Scientist: A tryptophan stands out among the arginines and lysines of this site on beta-ketoacyl-[acyl-carrier-protein] synthase III from Planctomycetota.

The target sequence is: MGNLKGVRIAGTGSYVPERIVTNEDLAALGCDSDWIVRRTGILQRRHAEPGQATSDLCYEAALRCLENANVSVDEIDLILVATITPDHPTPSTACHLQRRLGAVAPAMDIGAACAGFMYALVTGAQFVSNGNARNVLVIGADLMSRTVDPEDKKTYPLFGDAAGAALLVPSTQDECQSTECNGSAADSTIQTDGLLAYQLGSEGCGGEMLCIPAGGSRTPITTDGEDSASRYLQMDGRGVFKWAVRVFDESAKDVLRAANVSSDQLSLVVLHQANQRIIDSAVSDLNVPPEKVFVNLDKYGNTSGASIPLALDEAARAGRLKEGDLVLLCGFGAGLAWGTALFRW

The starting minibinder, 88 residues in three helices, is: SSEEEVDEWEEIVDQLMDENEQAIEEVLDSGNFSNEIDDLLEEADKLLIEIRRLVKQARENGDNEEEIRELIREFRRTMREVRRAMRR

In silico complex, binder last:
Amino acid sequence: MGNLKGVRIAGTGSYVPERIVTNEDLAALGCDSDWIVRRTGILQRRHAEPGQATSDLCYEAALRCLENANVSVDEIDLILVATITPDHPTPSTACHLQRRLGAVAPAMDIGAACAGFMYALVTGAQFVSNGNARNVLVIGADLMSRTVDPEDKKTYPLFGDAAGAALLVPSTQDECQSTECNGSAADSTIQTDGLLAYQLGSEGCGGEMLCIPAGGSRTPITTDGEDSASRYLQMDGRGVFKWAVRVFDESAKDVLRAANVSSDQLSLVVLHQANQRIIDSAVSDLNVPPEKVFVNLDKYGNTSGASIPLALDEAARAGRLKEGDLVLLCGFGAGLAWGTALFRW
Amino acid sequence: SSEEEVDEWEEIVDQLMDENEQAIEEVLDSGNFSNEIDDLLEEADKLLIEIRRLVKQARENGDNEEEIRELIREFRRTMREVRRAMRR
């Protein structure tokens, strides 16, 4: 749990592949399209073309983010890419992005699966808060369509491909109001923009609940002896659902308490777009009107590390976020891991 | 004691969540998709959300026991109807 000061989001951007894959396109799996919608909330998802890799989606999201923030590539001080689908095991996807942008900033990947954007966001916020960077580009991106078995109706329909980006900069409002008043009546009631509170967490004991068994040093991919199913995402759907519901409830309440904010003050909640049933549970847990919980799962499915920044960018473009609005962000996924943060927009 | 009763309710909620997720998985595995089964599963989801809410309130102020019991009975009836419909 932490409270960083002096950091705000100056811009957002996102990119989704142009190829739309509908529930009807998945008929060969034997899944009824109405059933998929009722159980998941997903109508369609986007699949990258065979020639596209994660850095390609990151590039498009980054350009849009920099334009939105009115910041040039030369001004970037640090590039963070949260992904579990890197272009290659090495070098980092962030370095591919750095070269393609023509940036000179240091660049690295962050690995925390579907919580990765939140981990990268908080990591970048540390650099801004301590004065070591002014403009930190944070990207969450995954091509999840390449991690799930096309023959598996339990996983393949759930996921899509995307990238989302946010630019972190120093806050403009964090301290000037607290001290020089007449003392007796003055207090720090002036609102501070940017990051107000956050929590990162991990439960490594749950690592087998959500895992891609092959492709790392534990189980290398070889030409012989490799089980083809082990290359794909394995998911304990029951365990993951129960865990996600509890983690969101607990971390949201912890972060709101740390910021001294009640849930009725929230303007928007953006949580990982994994499943409508988890989102419905979050609405109940926070006791907020359903319209305050943002949903784009119906268009994109679960885009893993991209889900939070994609949703945040869409909300901003739709006019759902105004200066001074309180926005709660929550990402969670394999590790098991989560990150929750409260921003004043 | 009310603290011990709330702990028991929370254990029951955990069991109900397991039952609900197992039923959804069984429907998916069977390929037996019908509007009746979908409607029953949606009702079960709504009941679980409300049961969880009431159990949390009971931890704070100790009331809701009769309402919790009623909703649990309704949830279990709904799960029996899902199993019955799947046998079709």
């Amino acid at each position: 749990m932490g409270n960083l000061k002096g950091v705000r989001i100056a811009g957002t951007g996102s990119y989704v592949p142009e190829r739309i894959v509908t529930n009807e396109d998945l008929a060969a799996l034997g899944c009824d399209s109405d059933w998929i919608v009722r159980r998941t909330g997903i109508l369609q998802r986007r699949h990258a073309e065979p020639g596209q890799a994660t850095s390609d989606l990151c590039y498009e999201a980054a350009l849009r983010c920099l334009e939105n923030a009115n910041v040039s590539v030369d001004e970037i001080d640090l590039i963070l890419v949260a992904t579990i689908t890197p272009d290659h095991p090495t070098p980092s996807t962030a370095c591919h992005l750095q070269r393609r942008l023509g940036a000179v900033a240091p660049a690295m990947d962050i690995g925390a699966a579907c919580a990765g954007f939140m981990y990268a966001l908080v990591t970048g916020a540390q650099f801004v808060s301590n004065g070591n960077a002014r403009n930190v580009l944070v990207i969450g991106a995954d091509l999840m369509s390449r991690t799930v078995d096309p023959e598996d109706k339990k996983t393949y329909p759930l996921f899509g491909d995307a990238a989302g980006a946010a630019l972190l900069v120093p806050s403009t409002q964090d301290e000037c109001q607290s001290t020089e008043c007449n003392g007796s009546a003055a207090d720090s009631t002036i609102q501070t923009d940017g990051l107000l509170a956050y929590q990162l967490g991990s439960e490594g004991c749950g690592g087998e609940m959500l895992c891609i068994p092959a492709g790392g040093s534990r189980t290398p991919i070889t030409t012989d002896g490799e089980d083809s199913a082990s290359r794909y995402l394995q998911m304990d759907g029951r365990g993951v659902f129960k865990w996600a519901v509890r983690v969101f409830d607990e971390s949201a309440k912890d972060v709101l308490r740390a910021a001294n904010v009640s849930s009725d003050q929230l303007s928007l909640v953006v949580l990982h777009q994994a499943n409508q049933r988890i989102i419905d549970s979050a609405v109940s847990d926070l006791n907020v009107p359903p319209e305050k919980v943002f949903v784009n799962l119906d268009k994109y499915g679960n885009t893993s590390g991209a889900s939070i920044p994609l949703a945040l960018d869409e909300a901003a473009r739709a006019g759902r976020l105004k200066e001074g609005d309180l926005v709660l962000l929550c990402g969670f996924g394999a590790g098991l891991a989560w990150g929750t943060a409260l921003f004043r927009w | 004691s009310s603290e011990e009763e709330v702990d028991e309710w929370e254990e029951i909620v955990d069991q109900l969540m397991d039952e609900n997720e197992q039923a959804i998985e069984e429907v998916l595995d069977s390929g037996n998709f019908s509007n009746e089964i979908d409607d029953l599963l949606e009702e079960a989801d709504k009941l679980l959300i409300e049961i969880r809410r009431l159990v949390k309130q009971a931890r704070e102020n100790g009331d809701n026991e009769e309402e919790i019991r009623e909703l649990i009975r309704e949830f279990r009836r709904t799960m029996r109807e899902v199993r019955r419909a799947m046998r079709r």

Colleague: Every structure and binding outcome I describe is predicted, with nothing measured.

Scientist: What happens with the binder substitutions L28→Q in helix 1 and V82→L in helix 3?

Colleague: The design ranks better and becomes the current lead. Q28 rests against target W35 and K154 as leucine does, but gives up the packing and backbone hydrogen bond with target K153. Position 82 has no lasting target contact in either form, so the contacts leave the gain unexplained.

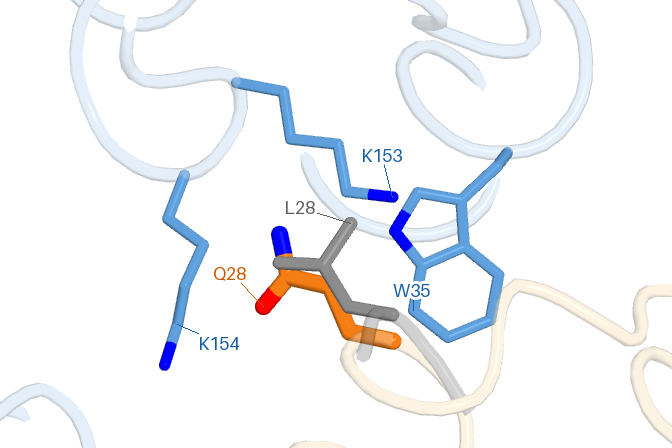
L28→Q is shown with the old side chain gray, the new one orange, and target W35, K153 and K154 blue. Only one of the repeated predictions is pictured each time, with dashes for its possible hydrogen bonds; the discussion ignores those that don't recur across predictions.

Scientist: What about E21→M, L41→I and A85→R, one in each helix?

Colleague: Predicted affinity falls sharply, so the lead stands. M21 still lies against target R238 and F241 but cannot form glutamate's salt bridge to R277. I41 keeps leucine's contacts with target W35 and R39, and position 85 stays off the interface. The lost bridge is the likeliest cause, though it is not isolated.

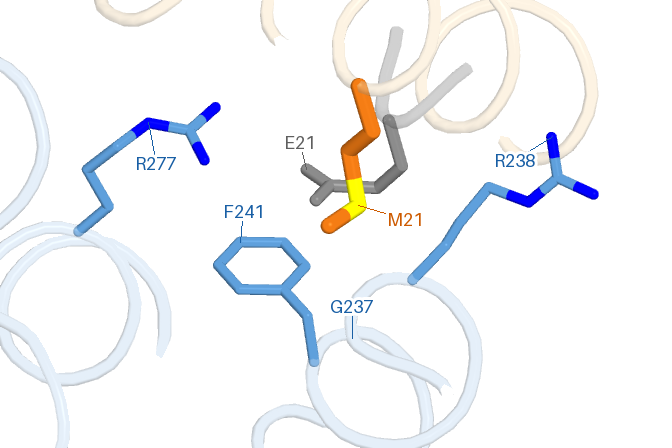
E21→M is shown with target G237, R238, F241 and R277.

Scientist: And D14→N, E21→D and V27→L, all in helix 1?

Colleague: That ranks far worse and is dropped. In the lead, D14 pairs with target K242, E21 pairs with target R277, and V27 touches target W35. The variant cannot be placed reliably, so its contacts are unknown. Aspartate keeps the charge at 21 but may lack the reach.

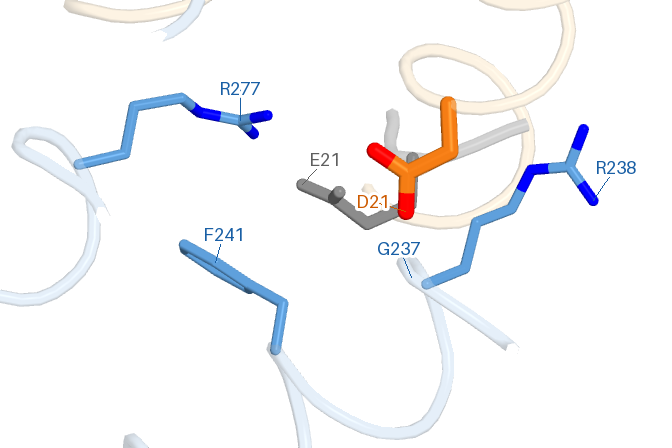
E21→D appears beside target G237, R238, F241 and R277.

Scientist: Suppose E21→M comes with its neighbor, N20→S?

Colleague: The predicted effect is negative, and neither is kept. Serine loses asparagine's faint contact with target R277, while M21 again preserves the packing without the salt bridge. This suggests that a greasy side chain does only part of glutamate's job.

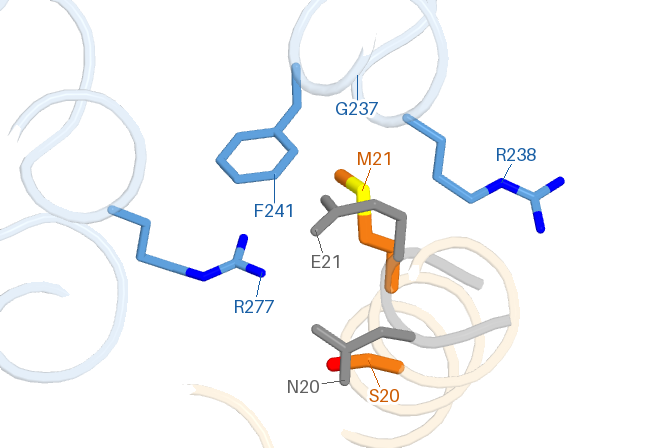
E21→M and N20→S are drawn with target G237, R238, F241 and R277.

Scientist: How do Q28→Y and, in the loop after helix 1, F33→Y fare?

Colleague: They rank worse than the current lead, which stays. Y28 retains contact with target W35 and K154, and adds packing against K153 and a hydrogen bond to its backbone. Y33 meets target D32 and W35 as phenylalanine does. Losses elsewhere may matter, including binder I24 against target W35 and binder E42's bridge to target R38.

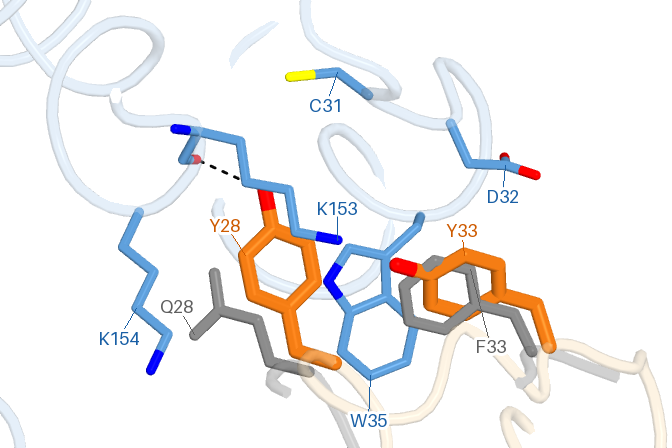
Q28→Y and F33→Y appear with target C31, D32, W35, K153 and K154.

Scientist: What does a step with D14→S in helix 1 and K56→G in helix 2 give?

Colleague: An expected weaker binder, which is set aside. Serine turns the salt bridge with target K242 into a hydrogen bond. Glycine escapes the like charge of target K253 but loses the bridge to D249, and it also tends to destabilize helices. Either substitution could be responsible.

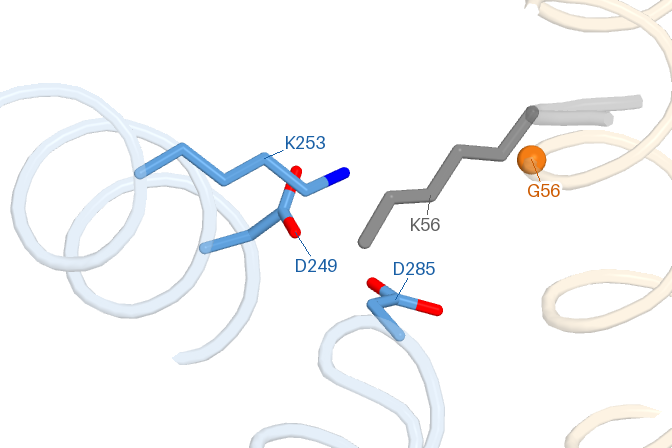
K56→G is shown with target D249, K253 and D285.

Scientist: And F33→Y together with D45→L in helix 2?

Colleague: Predicted affinity falls steeply, leaving the lead unchanged. Y33 keeps the loop's contacts. D45 bridges target R39 and R277, whereas leucine merely leans on R277. Removing an acid from between two arginines plausibly accounts for much of the damage.

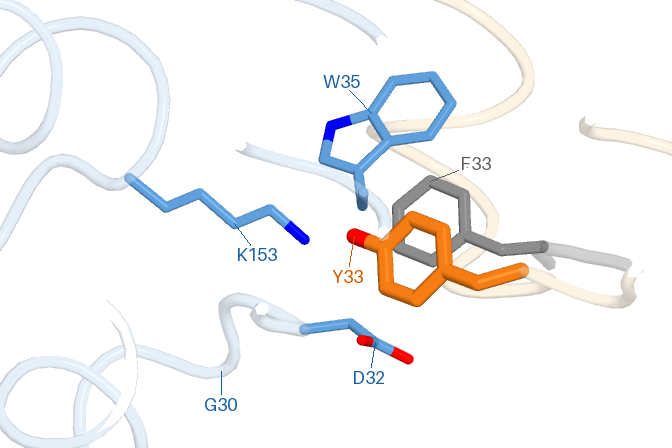
F33→Y is drawn with target G30, D32, W35 and K153.

Scientist: What of N35→Q and R52→V, both in helix 2?

Colleague: The pair ranks far worse and is discarded. In the lead, binder N35 only grazes target R38, while R52 forms a salt bridge with target D285. Valine cannot supply that charge, but the variant's placement is too uncertain to confirm this explanation.

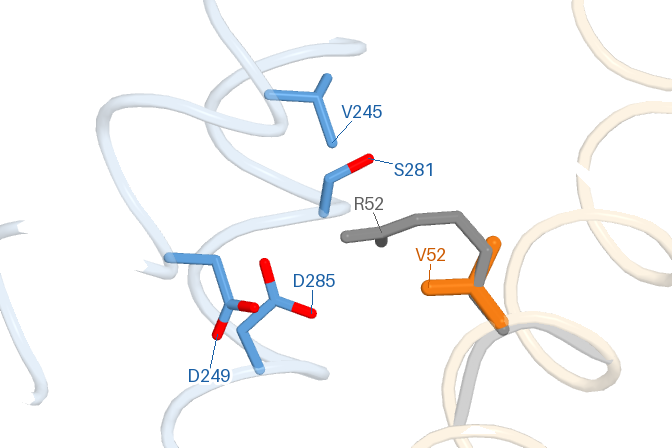
R52→V, laid onto the earlier design's pose, appears with target V245, D249, S281 and D285.

Scientist: How about E21→K and Q22→W in helix 1?

Colleague: The predicted effect is strongly negative, so the lead holds. E21 bridges target R277 and Q22 hydrogen-bonds to target R238, but no dependable bound structure emerges for their replacements. Lysine would probably be repelled by those arginines, and the bulky tryptophan may add trouble.

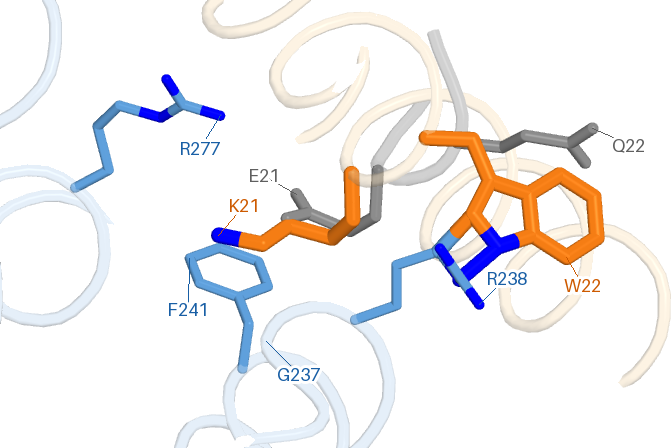
E21→K and Q22→W are shown with target G237, R238, F241 and R277.

Scientist: What if Q28→M accompanies F33→Y?

Colleague: It ranks worse and is not retained. M28 keeps glutamine's contacts with target W35 and K154 and regains the backbone hydrogen bond to K153. Y33 still meets target D32 and W35. These contacts don't explain the decline, though tyrosine at 33 recurs in poorer designs.

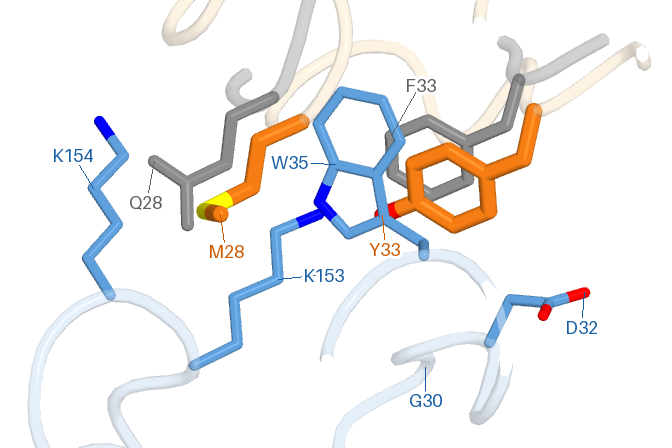
Q28→M and F33→Y appear with target G30, D32, W35, K153 and K154.

Scientist: And Q28→G with F33→K at the same positions?

Colleague: Predicted affinity falls, so Q28 and F33 remain. Glycine loses target K154 and scarcely reaches W35, while lysine keeps target D32 but leaves W35. Both withdraw cover from the tryptophan's broad ring, which is a likely cost.

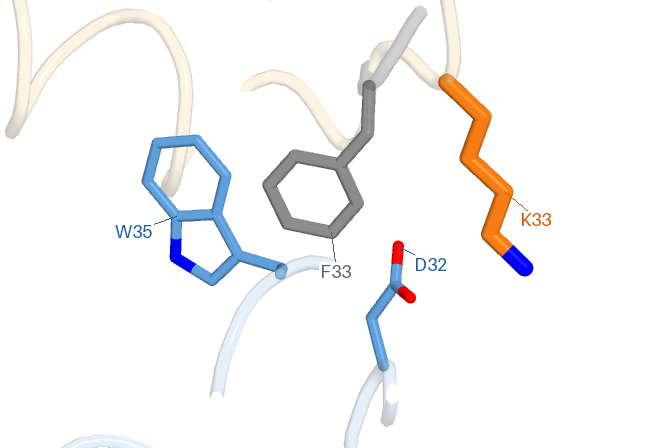
F33→K is drawn with target D32 and W35.

Scientist: What comes of Q22→R, E42→D and R87→A, in helices 1, 2 and 3 respectively?

Colleague: Predicted affinity rises, and all three enter the current lead. E42 bridges target R38, whereas the shorter D42 bridges both R38 and R39, although binder D38 loses its own bridge. R22 only brushes target R238, without glutamine's hydrogen bond, and position 87 makes no lasting contact. D42 looks the most helpful, but the step doesn't separate them.

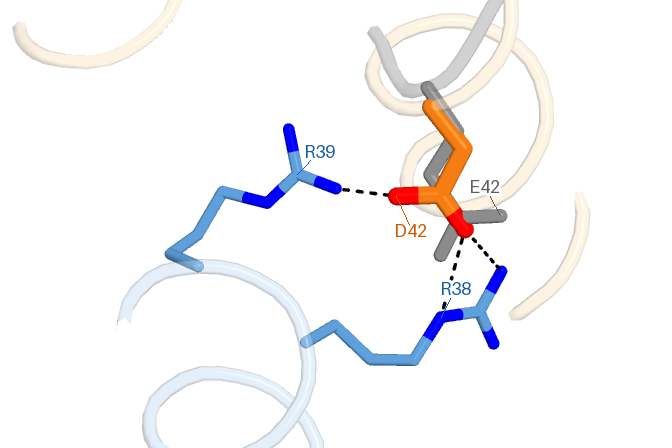
E42→D is shown with target R38 and R39.

Scientist: From there, what do E21→V and K56→Q do?

Colleague: The result is expected to be a much weaker binder and is dropped. Valine keeps the contacts with target R238 and F241 but loses the bridge to R277. K56 bridges target D249 and D285 in this lead, while glutamine hardly reaches either. Losing charge pairs on both helices probably adds up.

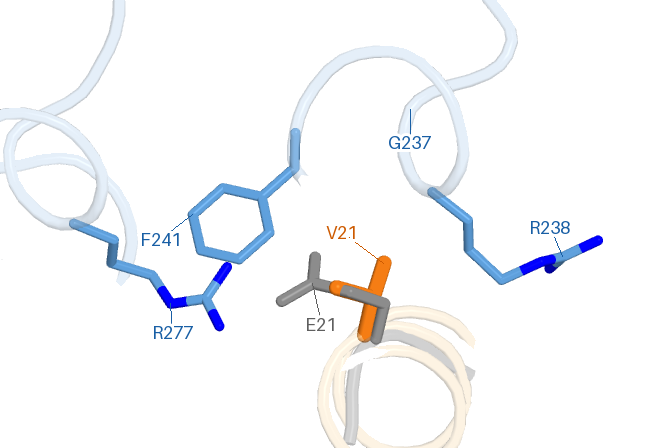
E21→V appears with target G237, R238, F241 and R277.

Scientist: What about W9→F in helix 1 and D38→M in helix 2?

Colleague: That ranks better, and both are carried forward. Binder D38 simply rests against target R38. M38 keeps that contact, adds a backbone hydrogen bond to it, and reaches target W35. A flexible nonpolar chain plausibly suits the tryptophan better than an acid does. Position 9 stays off the interface, though it could contribute indirectly.

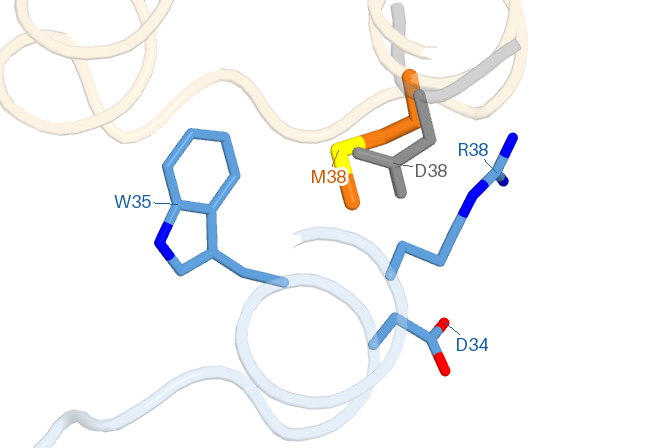
D38→M is drawn with target D34, W35 and R38.

Scientist: And I24→V in helix 1, F33→L in the loop and R53→Y in helix 2?

Colleague: The predicted effect is negative, so the current lead stays. V24 still touches target W35, and L33 still touches target D32 and W35. Position 53 moves from grazing target S284 to lying against N287. The smaller side chains may cover the tryptophan less well, but the contacts don't settle it.

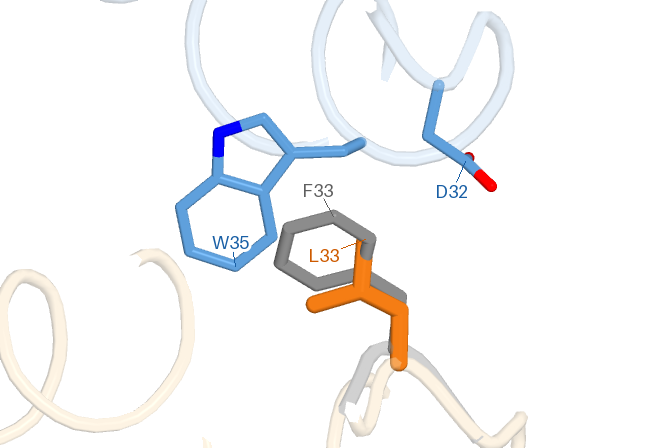
F33→L is shown with target D32 and W35.

Scientist: How does helix 2 take L41→R, I49→L and R53→Q?

Colleague: Predicted affinity falls a long way, and none is kept. L41 nestles against target W35 and R39, whereas arginine loses that packing and puts a positive charge beside R39, the probable problem. L49 extends its contact from target D280 to S281 and S284, and Q53 remains marginal.

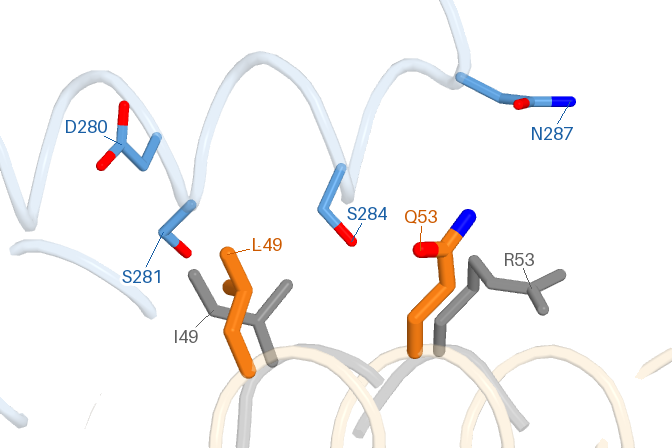
I49→L and R53→Q appear with target D280, S281, S284 and N287.

Scientist: What happens with I24→V and E25→R in helix 1?

Colleague: The design ranks far worse and is set aside. V24 keeps the contact with target W35, but R25 replaces a salt bridge to target R238 with like charges side by side. Binder M38 also loses its backbone hydrogen bond. Repulsion is a reasonable explanation, though valine may share the blame.

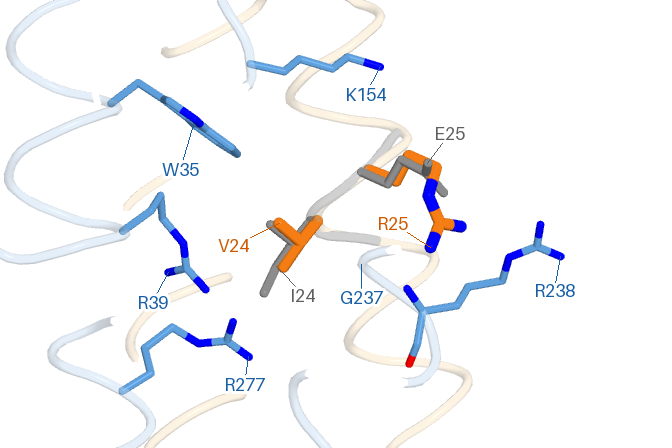
E25→R and I24→V are drawn with target W35, R39, K154, G237, R238 and R277.

Scientist: Which design comes out best overall?

Colleague: The one carrying W9→F, Q22→R, L28→Q, D38→M, E42→D, V82→L and R87→A. It ranks far better than the start, and its interface is predicted with confidence.

Its sequence is: SSEEEVDEFEEIVDQLMDENERAIEEVQDSGNFSNEIMDLLDEADKLLIEIRRLVKQARENGDNEEEIRELIREFRRTMRELRRAMAR

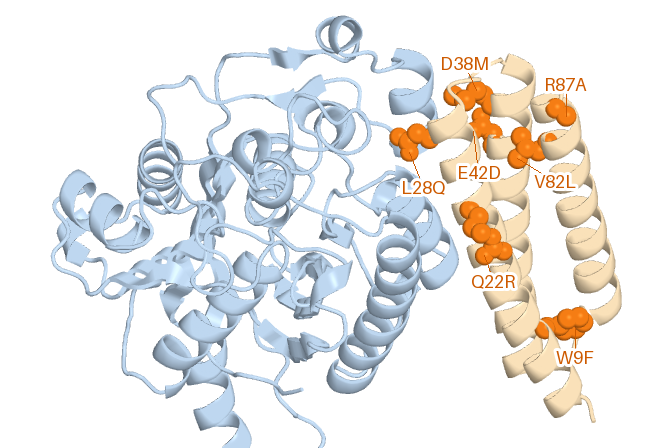
The final complex shows the target in pale blue, the binder in pale orange, and side chains that differ from the start as orange spheres.

Scientist: So what does this target want from a binder?

Colleague: The predictions favor acids facing its basic residues. Binder E21 pairs with target R277 while lying against R238 and F241, binder D45 bridges target R39 and R277, and binder D42 bridges target R38 and R39. Binder D14 and D18 meet target K242, and binder E25 meets target R238. At the target's acidic patch, D249 and D285, the preference reverses, with binder R52 and K56 supplying positive charge.

Around target W35, they favor a largely nonpolar cover from binder I24, V27, F33, M38 and L41, with Q28 alongside. Designs rank worse when they replace E21, even with aspartate, remove the charge at 45, 52 or 56, put arginine at 25 or 41, or exchange F33 for tyrosine, leucine or lysine. Every step combines substitutions, so each single-position preference remains an inference.